# Reviewing a nanobody interface with Peptidase M20

A site that mixes charged and oily side chains poses a chemical problem: a binder must cover nonpolar surface without stranding polar groups away from water. This site on Peptidase M20, from an unclassified member of candidate division NC10, spreads such a mixture across helices, strands and loops. All structures and binding changes described here were computed, and none was measured at the bench.

Target sequence: MSRESYMTLLRTADPRIAELLDQGFEFVTNAFRSGQAPRGVPARDCDQMAARLRREGWEVELAPAYDERGKALPQMASLWRRPSA

Starting nanobody: DVQLVESGGGLVQPGGSLRLSCAASGRTSSIYAMGWFRQAPGKEREFIGAIDTFFGNTYYAVSEKGRFTISRDNSKNTLYLQMNSLRPEDTAVYYCAADRSLFGITSPANYDYWGQGTLVTVSS

Structure prediction before any mutation:
């Protein structure tokens, strides 16, 4: 699935994501919420990634995460960024 | 706002090695994956491998079977492709690409920035 198709799906699935897209945020990745990463998987902790992005000068928002079929992934969050004003 | 420039291509004999470089400049802090692709005449652009910029994890196409190694020098914003045991079928234009997300990193359609390519010819 292309990134454009995935963005269309996310916009339809969640009005919070639609609002982020309208505000000029760009999708970065889905990441695990703190303590939710499976054992043996390299941790993609959403709070650590957001903190890093903010230190690099990005405005960052977290939103619910969905798979490529539009099913919610409650153990994860989606990471969104835009340039700070 | 990101520019990518490949170098290191050329003519090499079968069994030989080459190291390709990709220099990134501009707003490189916006890049979350960098990858190598190649395109032989009359074929589609083929994924070789990629590296993410958060954790440094590397991803390779299964077909490469350990002949190619991707590495990155963060201090110089430079991506490398080490190619060993080269064969005539590796003859192609090799492209560096950069992605502003960590989504679909094996698909060229998801990469936002592309270099102009560097030609690798493997021939006796």
């Amino acid at each position: 699935m292309s990134r454009e198709s995935y963005m269309t799906l996310l916009r339809t699935a969640d009005p919070r994501i639609a609002e982020l897209l309208d505000q000029g945020f760009e999708f970065v990745t889905n990441a695990f919420r703190s303590g939710q990463a499976p054992r043996g998987v390299p941790a993609r902790d959403c709070d650590q990634m957001a903190a890093r992005l903010r230190r690099e000068g990005w405005e960052v928002e977290l939103a619910p995460a969905y798979d490529e079929r539009g099913k919610a992934l409650p153990q994860m969050a989606s990471l969104w960024r835009r340039p700070s004003a | 706002d990101v520019q990518l420039v490949e170098s290191g291509g050329g003519l090499v004999q079968p069994g030989g090695s080459l190291r390709l470089s990709c220099a990134a400049s501009g707003r490189t802090s916006s890049i979350y994956a960098m990858g190598w692709f190649r395109q032989a005449p009359g074929k589609e652009r083929e994924f070789i491998g990629a590296i993410d910029t958060f954790f440094g994890n590397t991803y390779y196409a299964v077909s490469e079977k350990g002949r190619f190694t991707i590495s990155r020098d963060n201090s110089k914003n430079t991506l490398y492709l080490q190619m060993n045991s080269l064969r005539p079928e590796d003859t192609a234009v090799y492209y560096c690409a950069a992605d502003r997300s960590l989504f679909g990193i094996t698909s060229p359609a998801n990469y936002d920035y592309w270099g102009q390519g560097t030609l690798v010819t493997v021939s006796s």

Numbering runs sequentially along each chain, without an antibody scheme. Each design was made from, and compared with, the best one so far, called the baseline.

## 1. S29→T + N110→Q

The binder bearing S29→T + N110→Q was predicted to engage the target far less tightly than the starting baseline. In CDR3, N110 had hydrogen-bonded with target R3, while S29 in CDR1 had only grazed target E56 and R81. The variant could not be placed reliably. The longer glutamine may have spoiled the bonding geometry, but the edits were not separated.

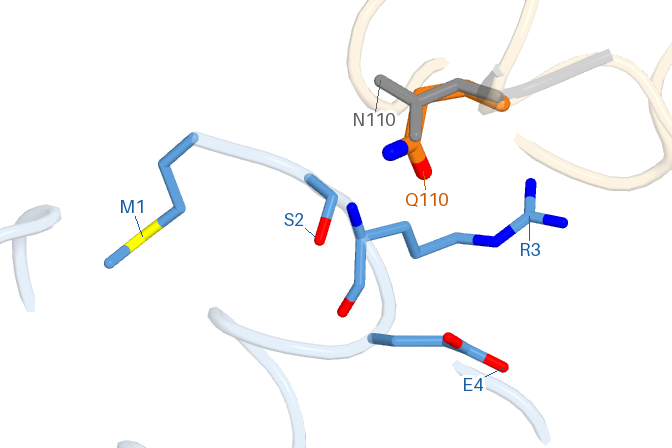
N110→Q is overlaid on the earlier pose, with the old side chain gray, the new one orange and target M1, S2, R3 and E4 blue. Here and below, any dashes link polar atoms that lie close in one sampled model; the text counts only contacts that most of the models share.

## 2. N57→L + S101→A

The N57→L + S101→A variant's predicted affinity increased, and it became the baseline. In CDR3, S101 had hydrogen-bonded to target R3 and rested against V28. Alanine nestled against both, and binder L102 gained a backbone hydrogen bond to target T29. CDR2 position 57 stayed peripheral, brushing target R44 instead of P42. Closer seating of CDR3 was a plausible cause, though either edit could have contributed.

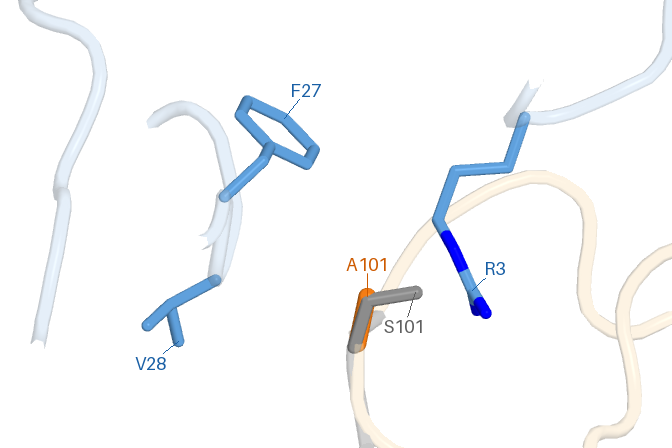
S101→A is shown with target R3, F27 and V28.

## 3. Y32→K + A101→R

Y32→K + A101→R strongly disfavored modelled binding. Y32 in CDR1 had lain against target V28, L53 and R81, hydrogen-bonding to the last, and A101 had sat beside target R3. No dependable pose emerged, but adding positive charges near these arginines probably caused repulsion or crowding.

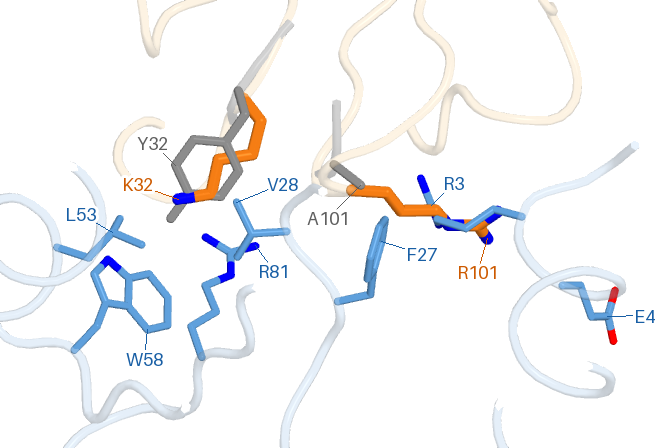
Y32→K + A101→R is overlaid on the earlier pose with target R3, E4, F27, V28, L53, W58 and R81.

## 4. D52→A + N110→V

For D52→A + N110→V, the computed binding outlook was strongly negative. D52 in CDR2 had only skimmed target R44, whereas N110 had lain against target S2 and R3 and bonded to the R3 backbone. Valine's side chain cannot make that bond, a possible explanation, although the variant's placement was too uncertain to check it.

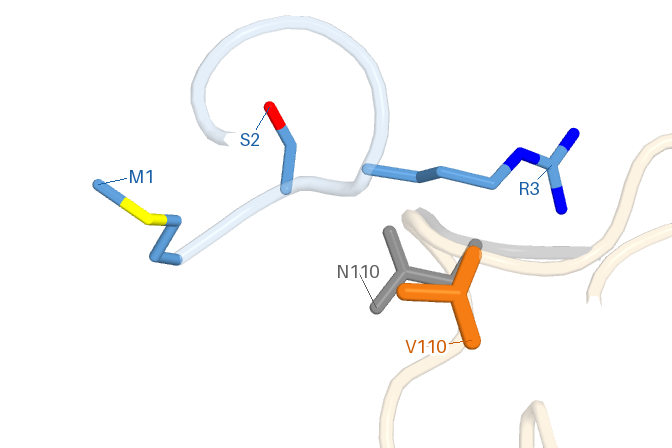
N110→V is overlaid on the earlier pose with target M1, S2 and R3.

## 5. Y32→V + L57→A

The binder bearing Y32→V + L57→A was predicted to hold the target far more tightly, and both edits were carried forward. Valine gave up the tyrosine's packing and hydrogen bond, keeping only light contact with target V28 and R81. A57 lost the leucine's faint touch on target R44. These losses did not explain the gain, though smaller side chains may have let the loops settle more comfortably.

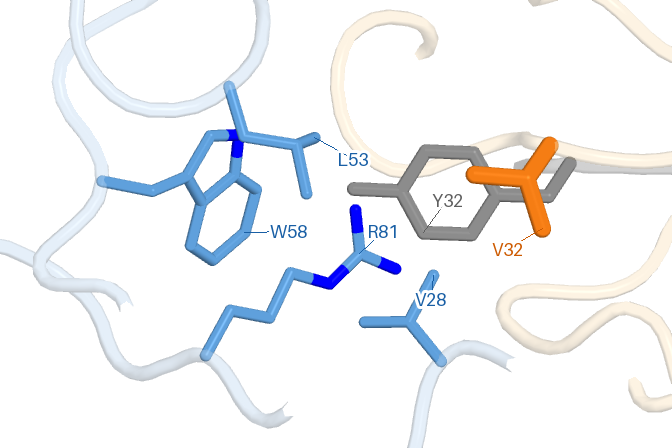
Y32→V is shown with target V28, L53, W58 and R81.

## 6. L102→I + N110→A

The L102→I + N110→A variant's predicted affinity fell sharply. Isoleucine preserved the leucine's backbone hydrogen bonds to target strand residues V28 and T29, but not its packing against T29. A110 lost the hydrogen bonding with target R3, and binder A101 also slipped off that arginine. A loosened grip around R3 seemed a likely contributor.

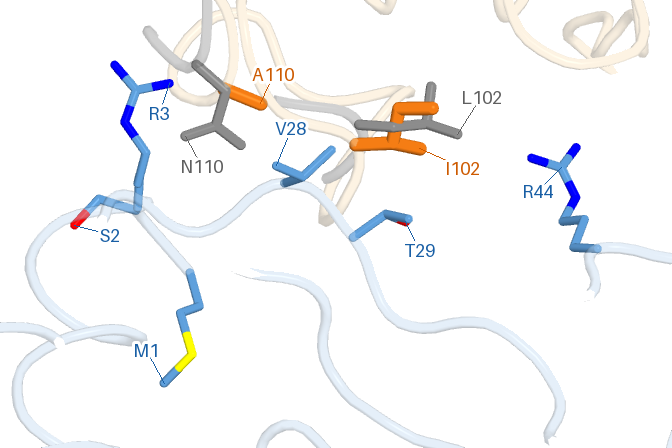
L102→I + N110→A is shown with target M1, S2, R3, V28, T29 and R44.

## 7. L102→F + N110→D

L102→F + N110→D within CDR3 disfavored predicted binding. F102 kept the backbone bonds but leaned on target R44 instead of T29, and binder Y59 lost its hydrogen bond to that arginine. D110 still bonded to target R3 through its own backbone but no longer to the R3 backbone, consistent with aspartate lacking asparagine's amide donor.

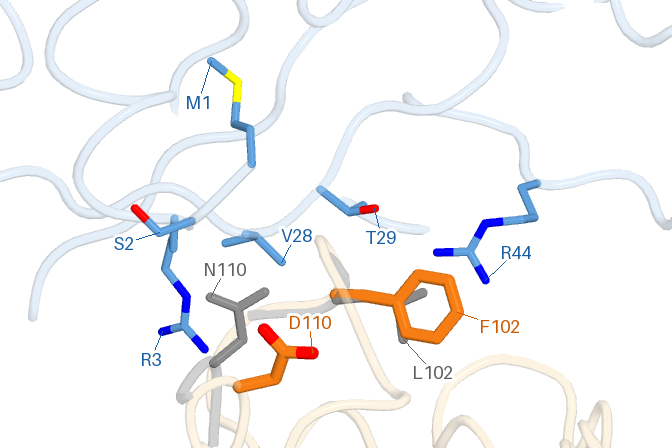
L102→F + N110→D is shown with target M1, S2, R3, V28, T29 and R44.

## 8. A101→W

The modelled binding outlook for A101→W was strongly negative. Alanine had fitted against target R3, F27 and V28. Tryptophan left V28, reached target M7 and hydrogen-bonded to target E26. Meanwhile, binder F103 lost contact with target M1, and N110 lost its bond to the target R3 backbone. The bulky ring apparently made its contacts at its neighbors' expense.

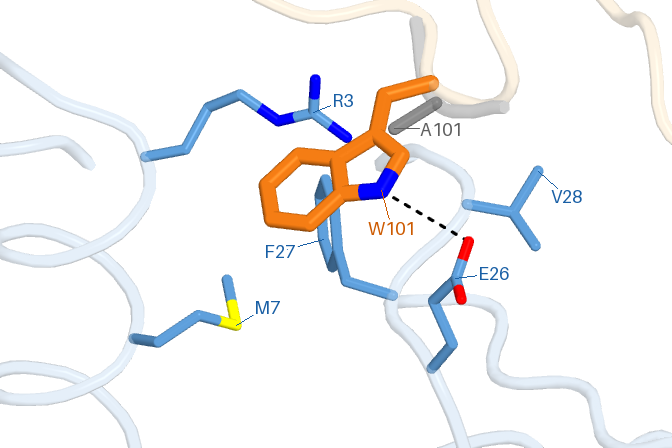
A101→W is shown with target R3, M7, E26, F27 and V28.

## 9. S30→L + A101→W

With S30→L + A101→W, the binder was expected to engage far less tightly than the baseline. In CDR1, leucine retained the serine's contact with target W58 and backbone bond to target R81. W101 now bonded to the target F27 backbone, but binder F103 and N110 suffered the same losses as before, and binder R100 came near the like charge of target R3. Leucine evidently did not offset the tryptophan.

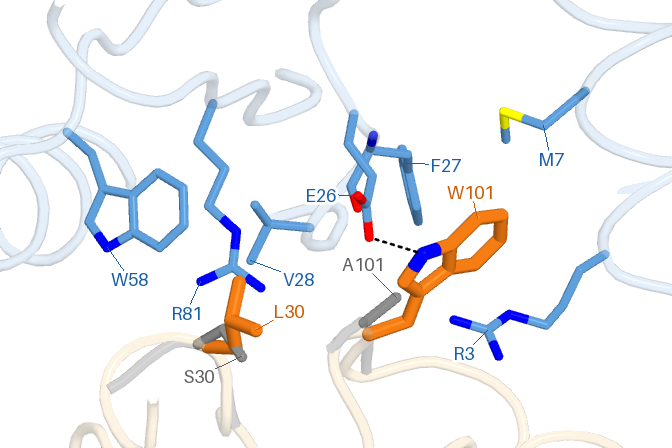
S30→L + A101→W is shown with target R3, M7, E26, F27, V28, W58 and R81.

## 10. D99→A

The D99→A variant's computed affinity rose, making it the new baseline. This CDR3 aspartate had formed a salt bridge with target R3. Alanine made no lasting contact, and the backbone of binder N110 also lost its bond to R3, so the contacts did not account for the gain. With binder D112 already pairing with that arginine, D99 may have cost more to strip of water than it returned.

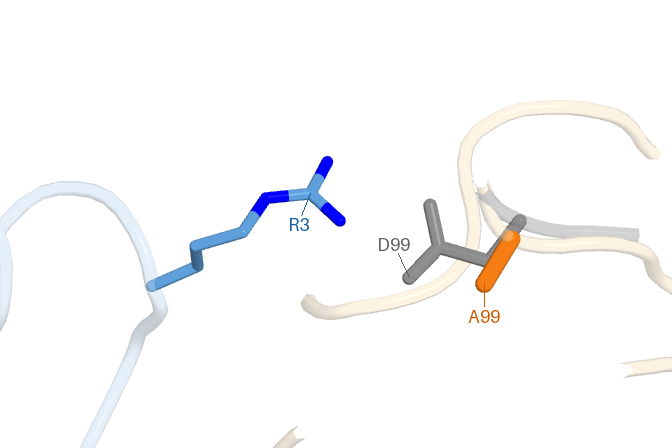
D99→A is shown with target R3.

## 11. F54→V + F103→S

F54→V + F103→S heavily disfavored predicted binding. In CDR2, V54 still met target M49 and R52 but fell short of V28 and L53. In CDR3, F103 had spanned target M1, S2, R3, Y6, F27 and E68, of which serine kept only F27. Removing both rings probably left separate patches poorly covered.

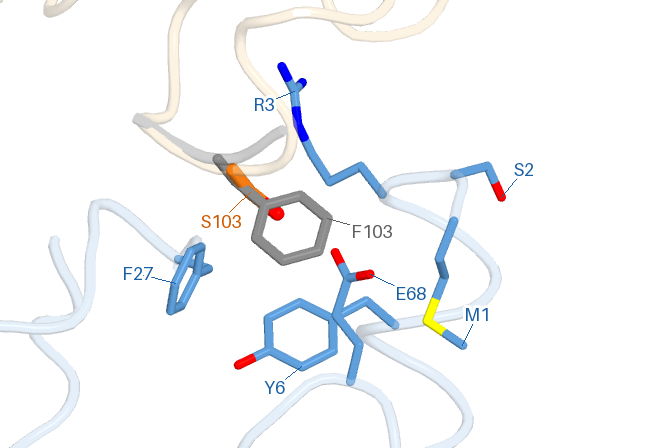
F103→S is shown with target M1, S2, R3, Y6, F27 and E68.

## 12. F103→T

For F103→T, the predicted binding outlook was negative. Threonine reached only target R3 and Y6, and binder L102 traded its backbone bond to target T29 for packing. This single edit isolated the value of F103, whose broad ring presumably covered surface that a small polar side chain could not.

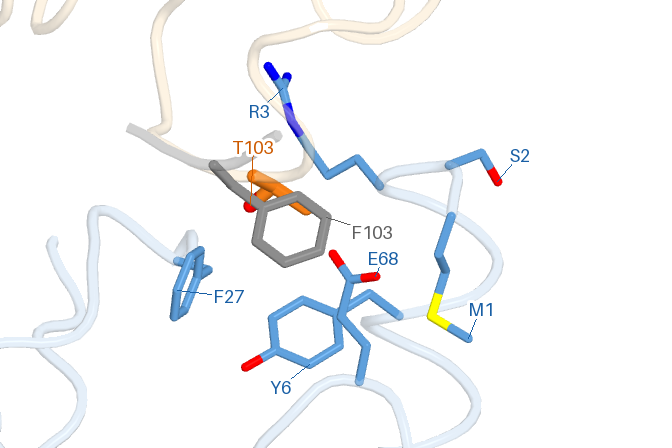
F103→T is shown with target M1, S2, R3, Y6, F27 and E68.

## 13. N110→D

The binder bearing N110→D was modelled as engaging less tightly than the baseline. The bond to the target R3 backbone gave way to one made through the binder's own backbone, and binder F103 lost contact with target F27. Since aspartate and asparagine are similar in size, the missing donor or added charge was the likely cause.

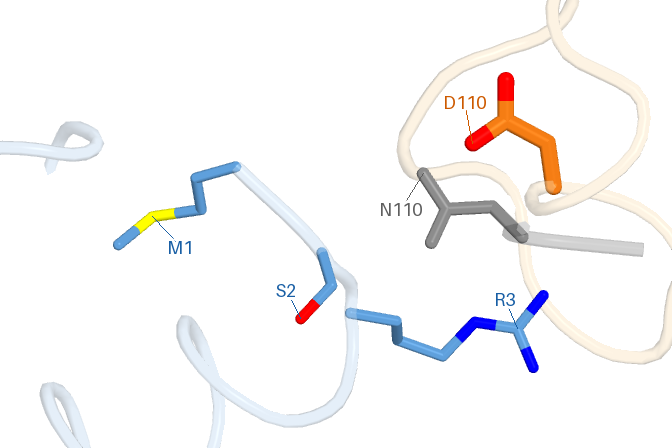
N110→D is shown with target M1, S2 and R3.

## 14. R100→S + L102→Y

The R100→S + L102→Y variant's predicted affinity dropped steeply. Serine kept the backbone bond to target R81 but forfeited the salt bridge with target E26. Y102 stayed paired with target V28, lost the bond to T29 and lay against R44. Binder F54, A101 and N110 also lost contacts, suggesting a disturbance beyond the missing charge pair.

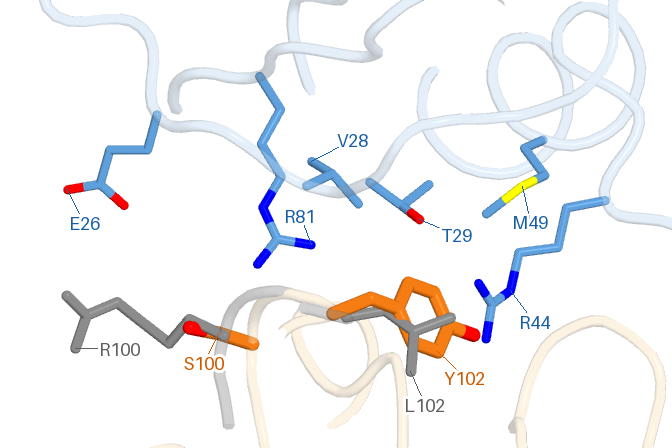
R100→S + L102→Y is shown with target E26, V28, T29, R44, M49 and R81.

## 15. L102→I + N110→D

L102→I + N110→D disfavored computed binding. Isoleucine maintained the backbone bonds to target V28 and T29, but D110 again lost the bond to the target R3 backbone, and binder A101 came away from R3. Aspartate alone had already been unfavorable, so isoleucine could not be assigned a cost of its own.

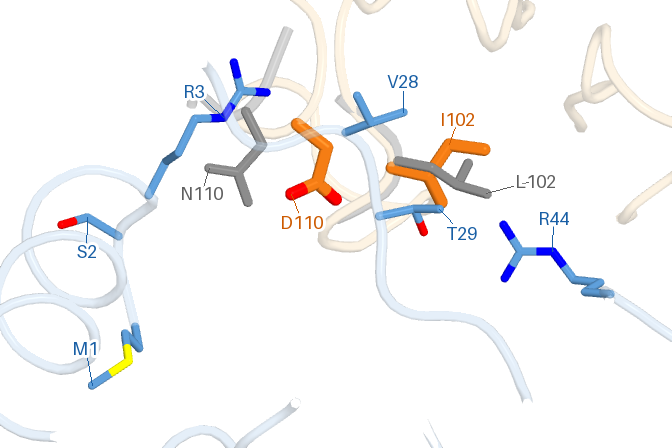
L102→I + N110→D is shown with target M1, S2, R3, V28, T29 and R44.

## 16. F55→W + Y59→Q

The predicted binding outlook for F55→W + Y59→Q was neutral, and the baseline stayed. Tryptophan covered target R44 and M49 as phenylalanine had, and replaced packing against target A43 with a bond to its backbone. Q59 gave up a marginal contact with target R44. This part of CDR2 seemed tolerant, although opposing effects could have cancelled.

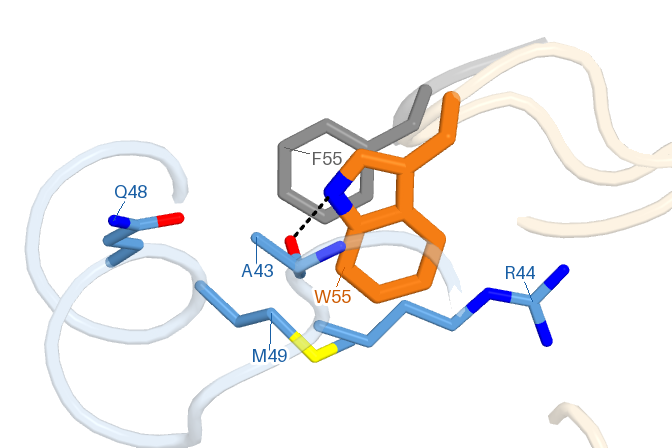
F55→W is shown with target A43, R44, Q48 and M49.

## 17. T53→V + F103→N

The binder bearing T53→V + F103→N was predicted to hold the target less tightly than the baseline. V53 in CDR2 preserved the threonine's backbone bond to target R52. N103 kept only target R3 and Y6 from the ring's broad footprint. That shrinkage probably outweighed the new hydrogen bonds from binder N110 to target M1 and R3.

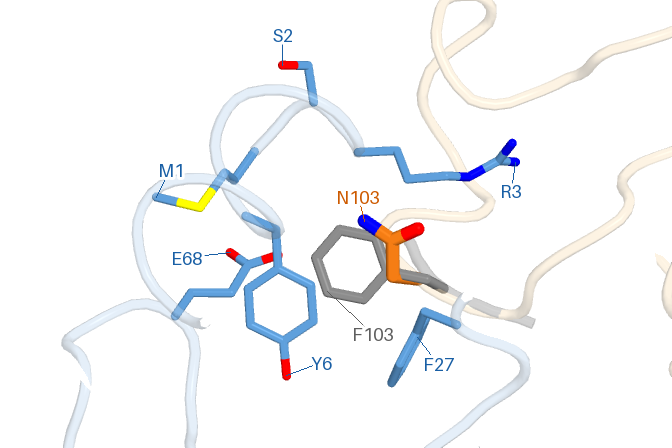
F103→N is shown with target M1, S2, R3, Y6, F27 and E68.

## What the target wants from a binder

Design 10 was the best overall, differing from the start by Y32→V + N57→A + D99→A + S101→A. Its predicted binding was far better than the start's, and its interface was modelled with confidence.

Final sequence: DVQLVESGGGLVQPGGSLRLSCAASGRTSSIVAMGWFRQAPGKEREFIGAIDTFFGATYYAVSEKGRFTISRDNSKNTLYLQMNSLRPEDTAVYYCAAARALFGITSPANYDYWGQGTLVTVSS

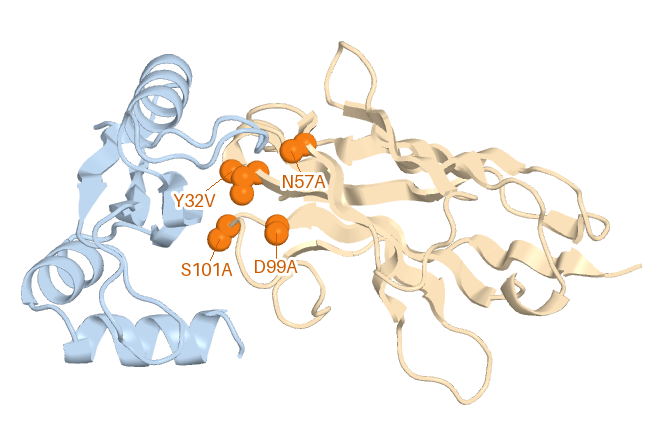
The final complex is shown with the target pale blue, the binder pale orange and the side chains that differ from the start as orange spheres.

The predictions favored a CDR3 fitted closely around target R3 and along the E26 to T29 strand. Single edits supported a small alanine at binder position 101, an aromatic ring at 103, asparagine at 110 and alanine over aspartate at 99. The best design also kept L102 backbone-paired with target V28, and salt bridges from R100 to target E26 and from D112 to target R3, though none of these was tested alone.

In CDR2, the favored binder had aromatic residues at 54 and 55 around target M49, with apparent room for tryptophan at 55. Binder positions 30 and 53 hydrogen-bonded through their backbones, and small side chains at 32 and 57 were favored as a pair. The predictions argued against bulk at 101, small polar residues at 103, replacing N110, and adding positive charges at 32 and 101 together beside the target's arginines.